# Reshaping a nanobody's interface with HVA1

An aspartate on a strand of the target sits against the nanobody's CDR2 loop, where hydrogen bonding, a salt bridge and side-chain packing all converge on it. The target is HVA1, a putative primary metabolism protein from Cryptococcaceae. The structures and outcomes described here all come from computation, and none has been measured in an experiment.

Target sequence: MSVQDKQGQNINVGDTVYTPYRGGKHEGQVADIVTTKEEAAEKGVKNPPKVLFTDQNNKDVAHNPGTLTDLDKQK

Starting nanobody: QVQLAESGGGLVQPGGSLRLSCSASGGISSFLRMGWYRQAPGKQRELVASISSIGGGRTNYADSVKGRFTISRDNVEKRVYLEMNNLKPEDTAVYYCNADDDEDEYWGQGTQVTVSS

Residues are numbered sequentially along each chain, without an antibody numbering scheme. The target's aspartate is Asp60, and its strands also present the nonpolar Leu52 and Val61. Nearby, a helix ending at Lys43 leads into a loop of Gly44, Val45 and Lys46. Each trial makes one mutation in the template, meaning the best nanobody so far, and is judged against it.

## Trial 1: Ser30 to Glu

Ser30 in CDR1 only grazes the target's Ala41, Glu42 and Gly44. With glutamate in its place, predicted binding is reduced, and serine stays. The variant cannot be placed reliably on the target, so any explanation is tentative, but a longer, negative side chain may be repelled by Glu42.

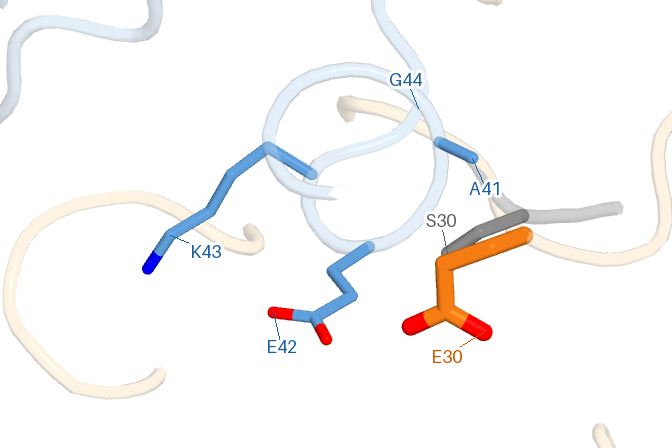
Ser30 to Glu, with the old side chain in gray, the new one in orange, and target residues Ala41 through Gly44 in blue. Dashes in these pictures mark polar contacts in a single prediction; the discussion ignores those that don't recur across predictions.

## Trial 2: Ile54 to Ser

Ile54 in CDR2 rests against the target's Leu52, Phe53 and Asp60. Predicted affinity falls with serine, and the template keeps isoleucine. No dependable bound arrangement emerges. A small polar side chain probably gives up the nonpolar surface that covers this part of the strands.

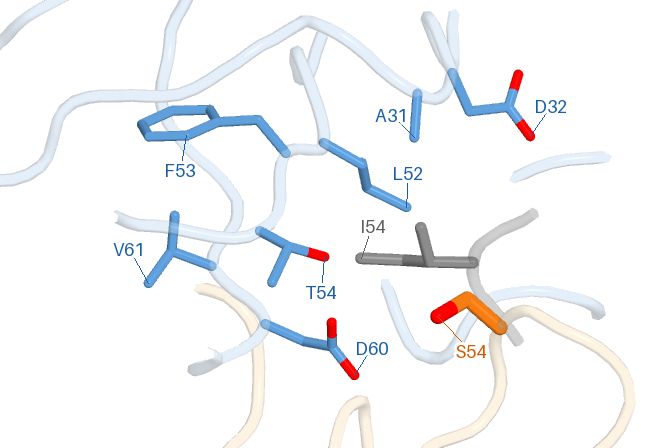
Ile54 to Ser, shown with target residues including Leu52, Phe53 and Asp60.

## Trial 3: Phe31 to Asn

Phe31 in CDR1 makes only faint contact with target Lys43 and Gly44. Asparagine reduces predicted binding and is discarded. The variant's position on the target is uncertain, and such light contacts do not explain the loss. The ring may help hold CDR1 in shape.

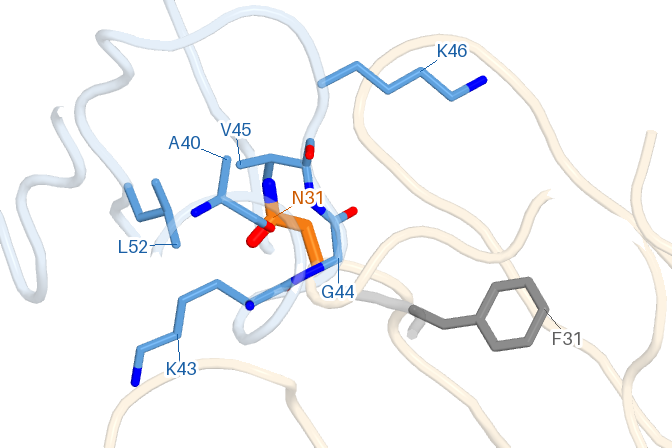
Phe31 to Asn, with the variant overlaid on the template's pose near target Lys43, Gly44 and Val45.

## Trial 4: Ile28 to Val

Ile28 in CDR1 just brushes target Lys46. Shortening it to valine leaves predicted binding essentially unchanged, so the template remains as it is. Valine makes no consistent contact with the target, which suggests that the missing carbon contributes little.

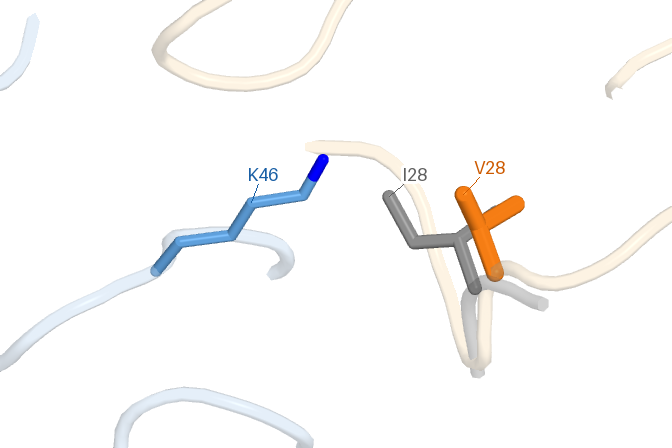
Ile28 to Val, shown with target Lys46.

## Trial 5: Asp102 to Asn

Asp102 in CDR3 lies against target Val45 and Lys46, hydrogen-bonds to the Lys46 backbone and forms a salt bridge with Lys50. With the neutral asparagine, predicted binding is about the same, and aspartate is retained.

Asn102 instead meets target Val61 and Ala62, bonding to the Ala62 backbone. The binder's Arg58 loses its polar links to target Asn58 and Asp60, and its Glu103 loses a salt bridge to Lys46. The new contacts may offset these losses: similar outcomes can hide different interfaces.

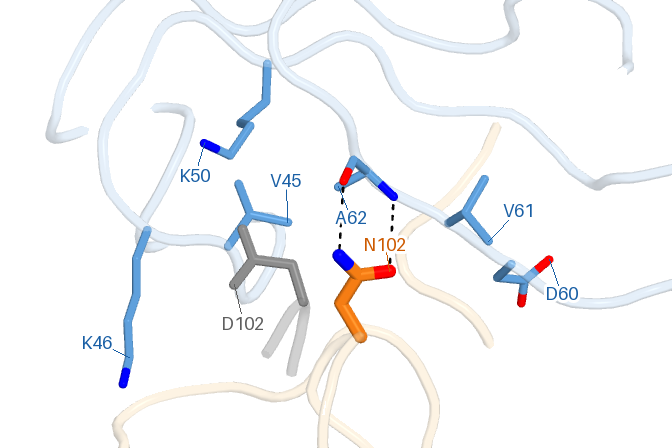
Asp102 to Asn, among target residues including Lys46, Lys50, Val61 and Ala62.

## Trial 6: Ile54 to Val

This mutation trims one carbon from the binder's Ile54, which touches target Leu52, Phe53 and Asp60. Predicted affinity rises, and the Val54 design becomes the template.

Valine keeps the same partners, while the binder's Asp101 gains packing against target Lys46. Unlike serine, valine remains nonpolar and branched next to the backbone, and its smaller size may let the nanobody settle more comfortably.

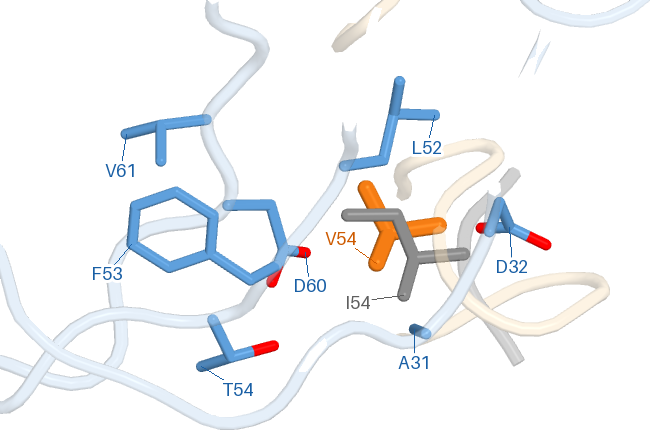
Ile54 to Val, beside target Leu52, Phe53, Asp60 and their neighbors.

## Trial 7: Phe31 to Gln

The binder's Phe31, at the fringe of target Lys43 and Gly44, now becomes glutamine. Predicted binding is reduced, so phenylalanine stays. As with asparagine, the complex has no trustworthy geometry. Amides of both lengths fall short, which suggests that the ring's bulk or nonpolar character matters beyond its direct contacts.

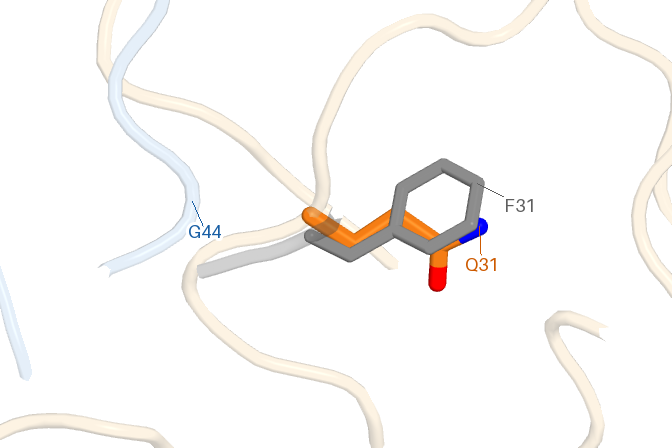
Phe31 to Gln, shown with target Gly44.

## Trial 8: Val54 to Leu

The template's Val54 sits against target Leu52, Phe53 and Asp60. When leucine replaces it, predicted affinity falls, and valine is kept.

Leucine reaches the same residues, but contacts elsewhere disappear. Binder Leu32 leaves target Leu52, and backbone hydrogen bonds from binder Ser53 to target Lys43 and from binder Gly55 to target Asp32 are lost. Leucine branches farther from the backbone than valine or isoleucine, and that shape may nudge CDR2 out of place.

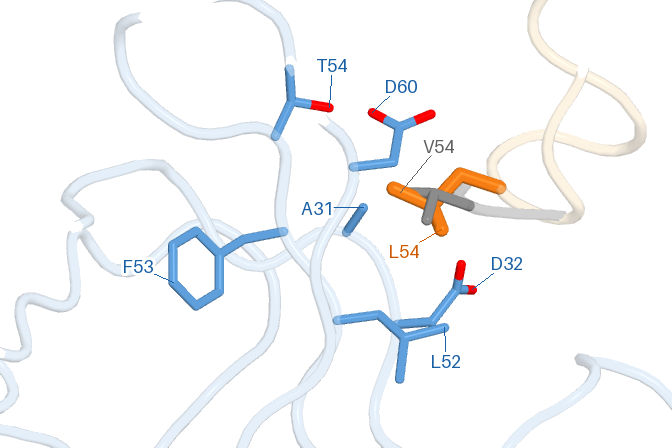
Val54 to Leu, with target residues including Asp32, Leu52, Phe53 and Asp60.

## Trial 9: Asp101 to Tyr

Asp101 in CDR3 lies alongside target Lys46 and forms a salt bridge with it. Tyrosine improves predicted binding and joins Val54 in the template.

Tyr101 covers target Gly44 and Lys46, and the binder's Asp102 gains a backbone-to-backbone hydrogen bond with Gly44. In exchange, binder Ser30 and Leu32 lose hydrogen bonds to the target's backbone, and Val54 parts from target Phe53. Glycine leaves its backbone accessible and lysine has a long hydrocarbon stem, so a flat ring plausibly gains more here than an exposed charge pair does.

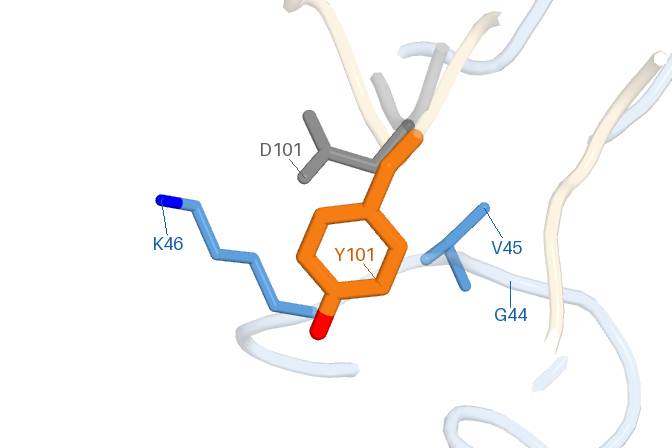
Asp101 to Tyr, beside target Gly44, Val45 and Lys46.

## Trial 10: Leu32 to Glu

Leu32 in CDR1 contacts the target's Leu52 and Val61. Predicted affinity falls sharply with glutamate, and the mutation is dropped. The variant finds no convincing placement. The likely cause is the cost of pulling a charged group out of water and setting it against nonpolar side chains.

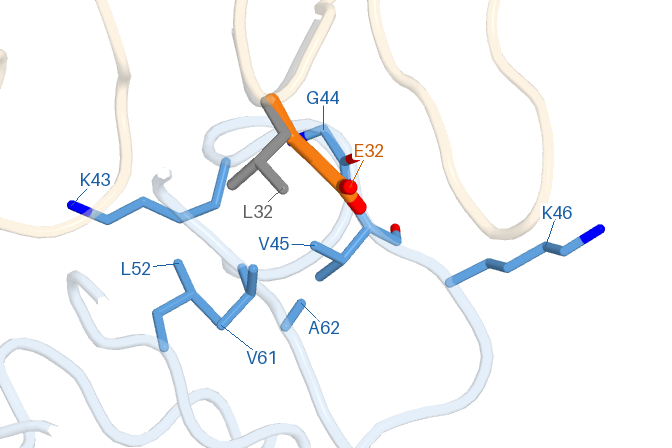
Leu32 to Glu, with the variant overlaid on the template's pose near target Val45, Leu52 and Val61.

## Trial 11: Leu32 to Phe

The same binder leucine, resting on target Leu52 and Val61, now becomes phenylalanine. Predicted binding is improved, and Phe32 is carried forward with Val54 and Tyr101.

The ring keeps both partners and extends to target Gly44, Val45, Asp60 and Ala62, spanning loop and strands. Binder Ser30 also gains packing against target Glu42. Fuller coverage of this largely nonpolar patch appears to outweigh the loss of binder Ser53's backbone bond to Lys43 and of binder Val54's contact with Leu52.

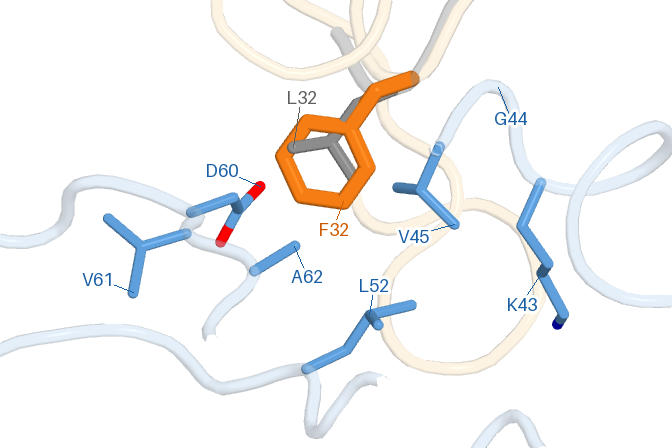
Leu32 to Phe, among target residues including Gly44, Val45, Leu52, Val61 and Ala62.

## Trial 12: Arg58 to Leu

Arg58 in CDR2 leans on target Thr54 and Asp60, hydrogen-bonds to target Asn58 and forms a salt bridge with Asp60. Leucine greatly reduces predicted binding, so arginine stays.

Leu58 scarcely reaches Thr54 and Asp60, and the binder's framework residue Asn60 loses its hydrogen bond to target Asn58. A hydrocarbon side chain probably leaves this polar patch without suitable partners.

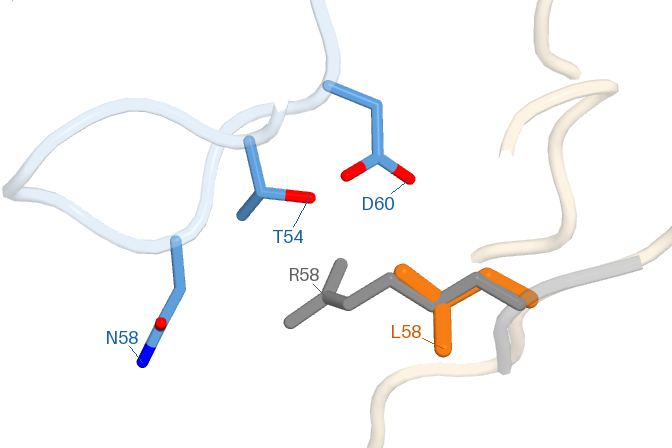
Arg58 to Leu, shown with target Thr54, Asn58 and Asp60.

## Trial 13: Ser29 to Thr

Ser29 in CDR1 has only a glancing contact with target Ala41. Predicted binding is effectively unchanged with threonine, and the template keeps serine. Threonine touches Ala41 just as lightly, so its extra methyl group seems to find nothing useful to cover.

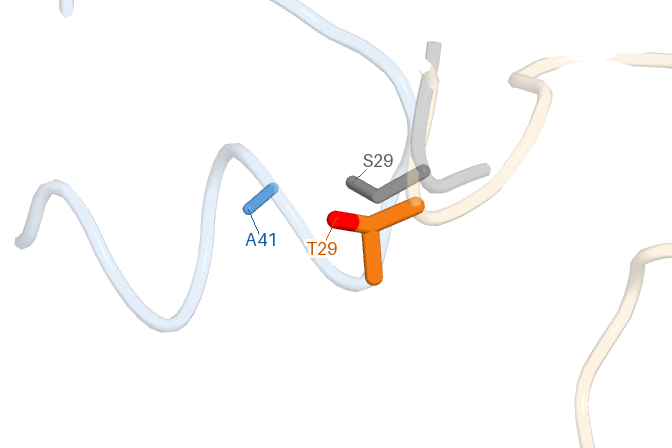
Ser29 to Thr, shown with target Ala41.

## Trial 14: Asp102 to Pro

The binder's Asp102 now hydrogen-bonds to the target backbone at Gly44 and Lys46, lies against Val45 and Lys46, and pairs with Lys50. On mutation to proline, predicted affinity falls, and aspartate remains.

Only the contact with Val45 survives. Proline has neither a backbone NH nor a polar side chain, and it restricts the loop's shape. Unlike asparagine, it forms no replacement hydrogen bond, which may explain their different outcomes.

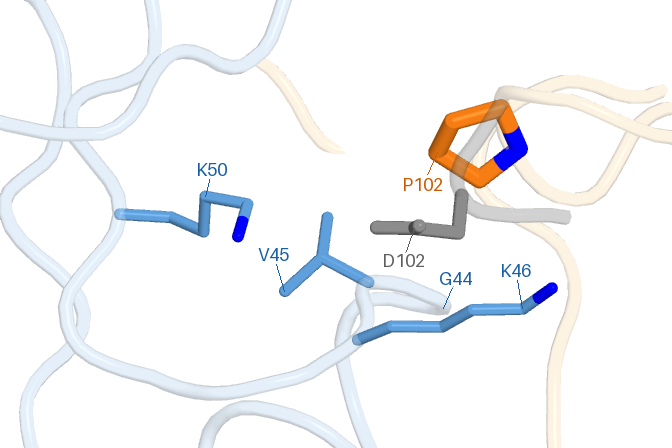
Asp102 to Pro, beside target Gly44, Val45, Lys46 and Lys50.

## Trial 15: Tyr101 to Asp

The binder's Tyr101, lying on target Gly44 and Lys46, reverts to aspartate, this time with Phe32 present. Predicted binding is reduced, and tyrosine keeps its place.

The salt bridge to Lys46 returns, and binder Ser30 and Phe32 gain hydrogen bonds to the target's backbone. However, Gly44 loses its packing with binder Phe32 and its backbone bond with binder Asp102, while Ser30 no longer rests on target Glu42. This supports the inference that the arrangement around tyrosine is worth more than the one around the salt bridge.

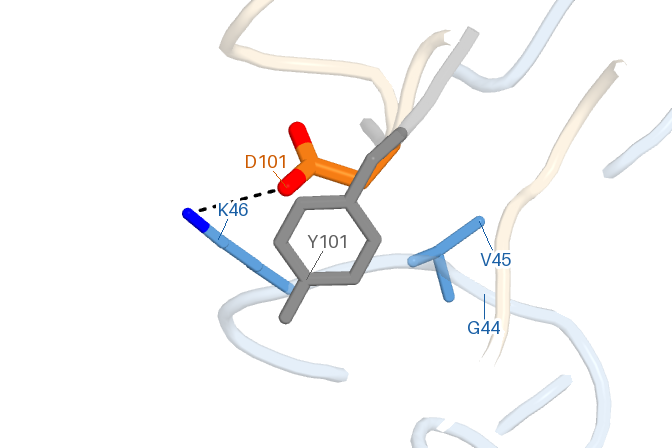
Tyr101 to Asp, shown with target Gly44, Val45 and Lys46.

## Trial 16: Arg58 to Asn

The binder's Arg58, which engages target Thr54, Asn58 and Asp60, becomes the shorter, neutral asparagine. Predicted binding is about unchanged, and the template retains arginine.

The new side chain touches Asp60 and hydrogen-bonds to it. Binder Ser53 regains its backbone bond to target Lys43, and binder Val54 again meets target Leu52 and Phe53. Set beside leucine, this suggests that a hydrogen bond donor can stand in for the positive charge, perhaps helped by the recovered contacts.

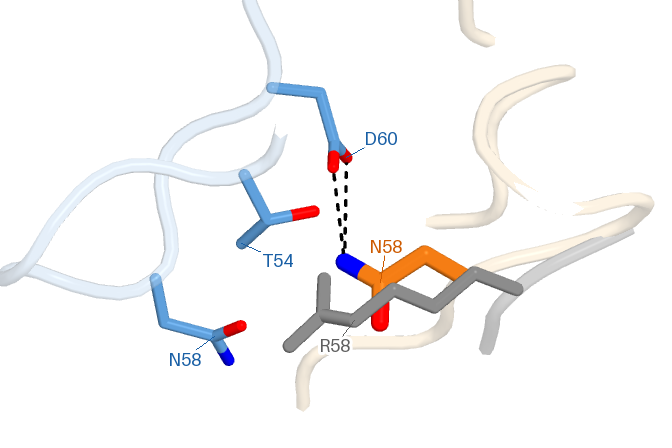
Arg58 to Asn, beside target Thr54, Asn58 and Asp60.

## The resulting design

The best design carries Leu32 to Phe, Ile54 to Val and Asp101 to Tyr, one mutation in each CDR. Its predicted binding is greatly improved over the starting nanobody, although confidence in the modelled interface is moderate.

Final nanobody: QVQLAESGGGLVQPGGSLRLSCSASGGISSFFRMGWYRQAPGKQRELVASISSVGGGRTNYADSVKGRFTISRDNVEKRVYLEMNNLKPEDTAVYYCNADYDEDEYWGQGTQVTVSS

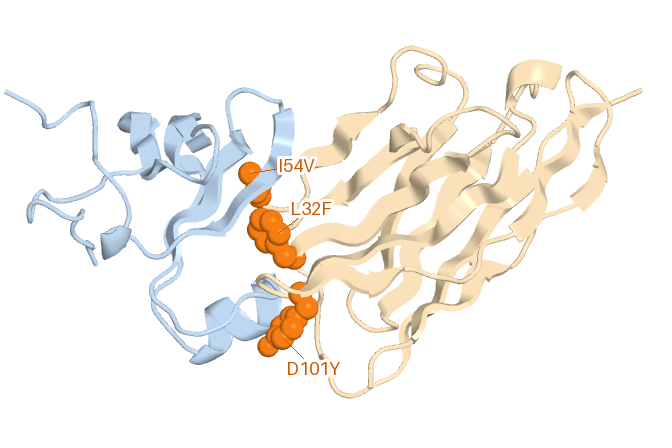
The final complex, with the target in pale blue, the binder in pale orange and the side chains that differ from the start as orange spheres.

## What HVA1 wants from a binder

The predictions favor aromatic rings at binder positions 32 and 101: phenylalanine to span the target's Val45, Leu52 and Val61, and tyrosine to lie along Gly44 and Lys46. At binder position 54 they favor a compact, nonpolar side chain, with valine ahead of isoleucine, and serine and leucine both unfavorable.

Polar contacts complete the modelled interface. Binder position 58 does best with a hydrogen bond donor for target Asp60, either arginine or asparagine. Aspartate at binder position 102 engages the target's loop backbone and Lys50, although asparagine fares similarly in the starting design through other contacts.

In the binder, the predictions argue against glutamate at 30 or 32, leucine at 58, proline at 102, and an amide in place of Phe31, despite that ring's light contact. Conservative mutations at the peripheral positions 28 and 29 make little predicted difference.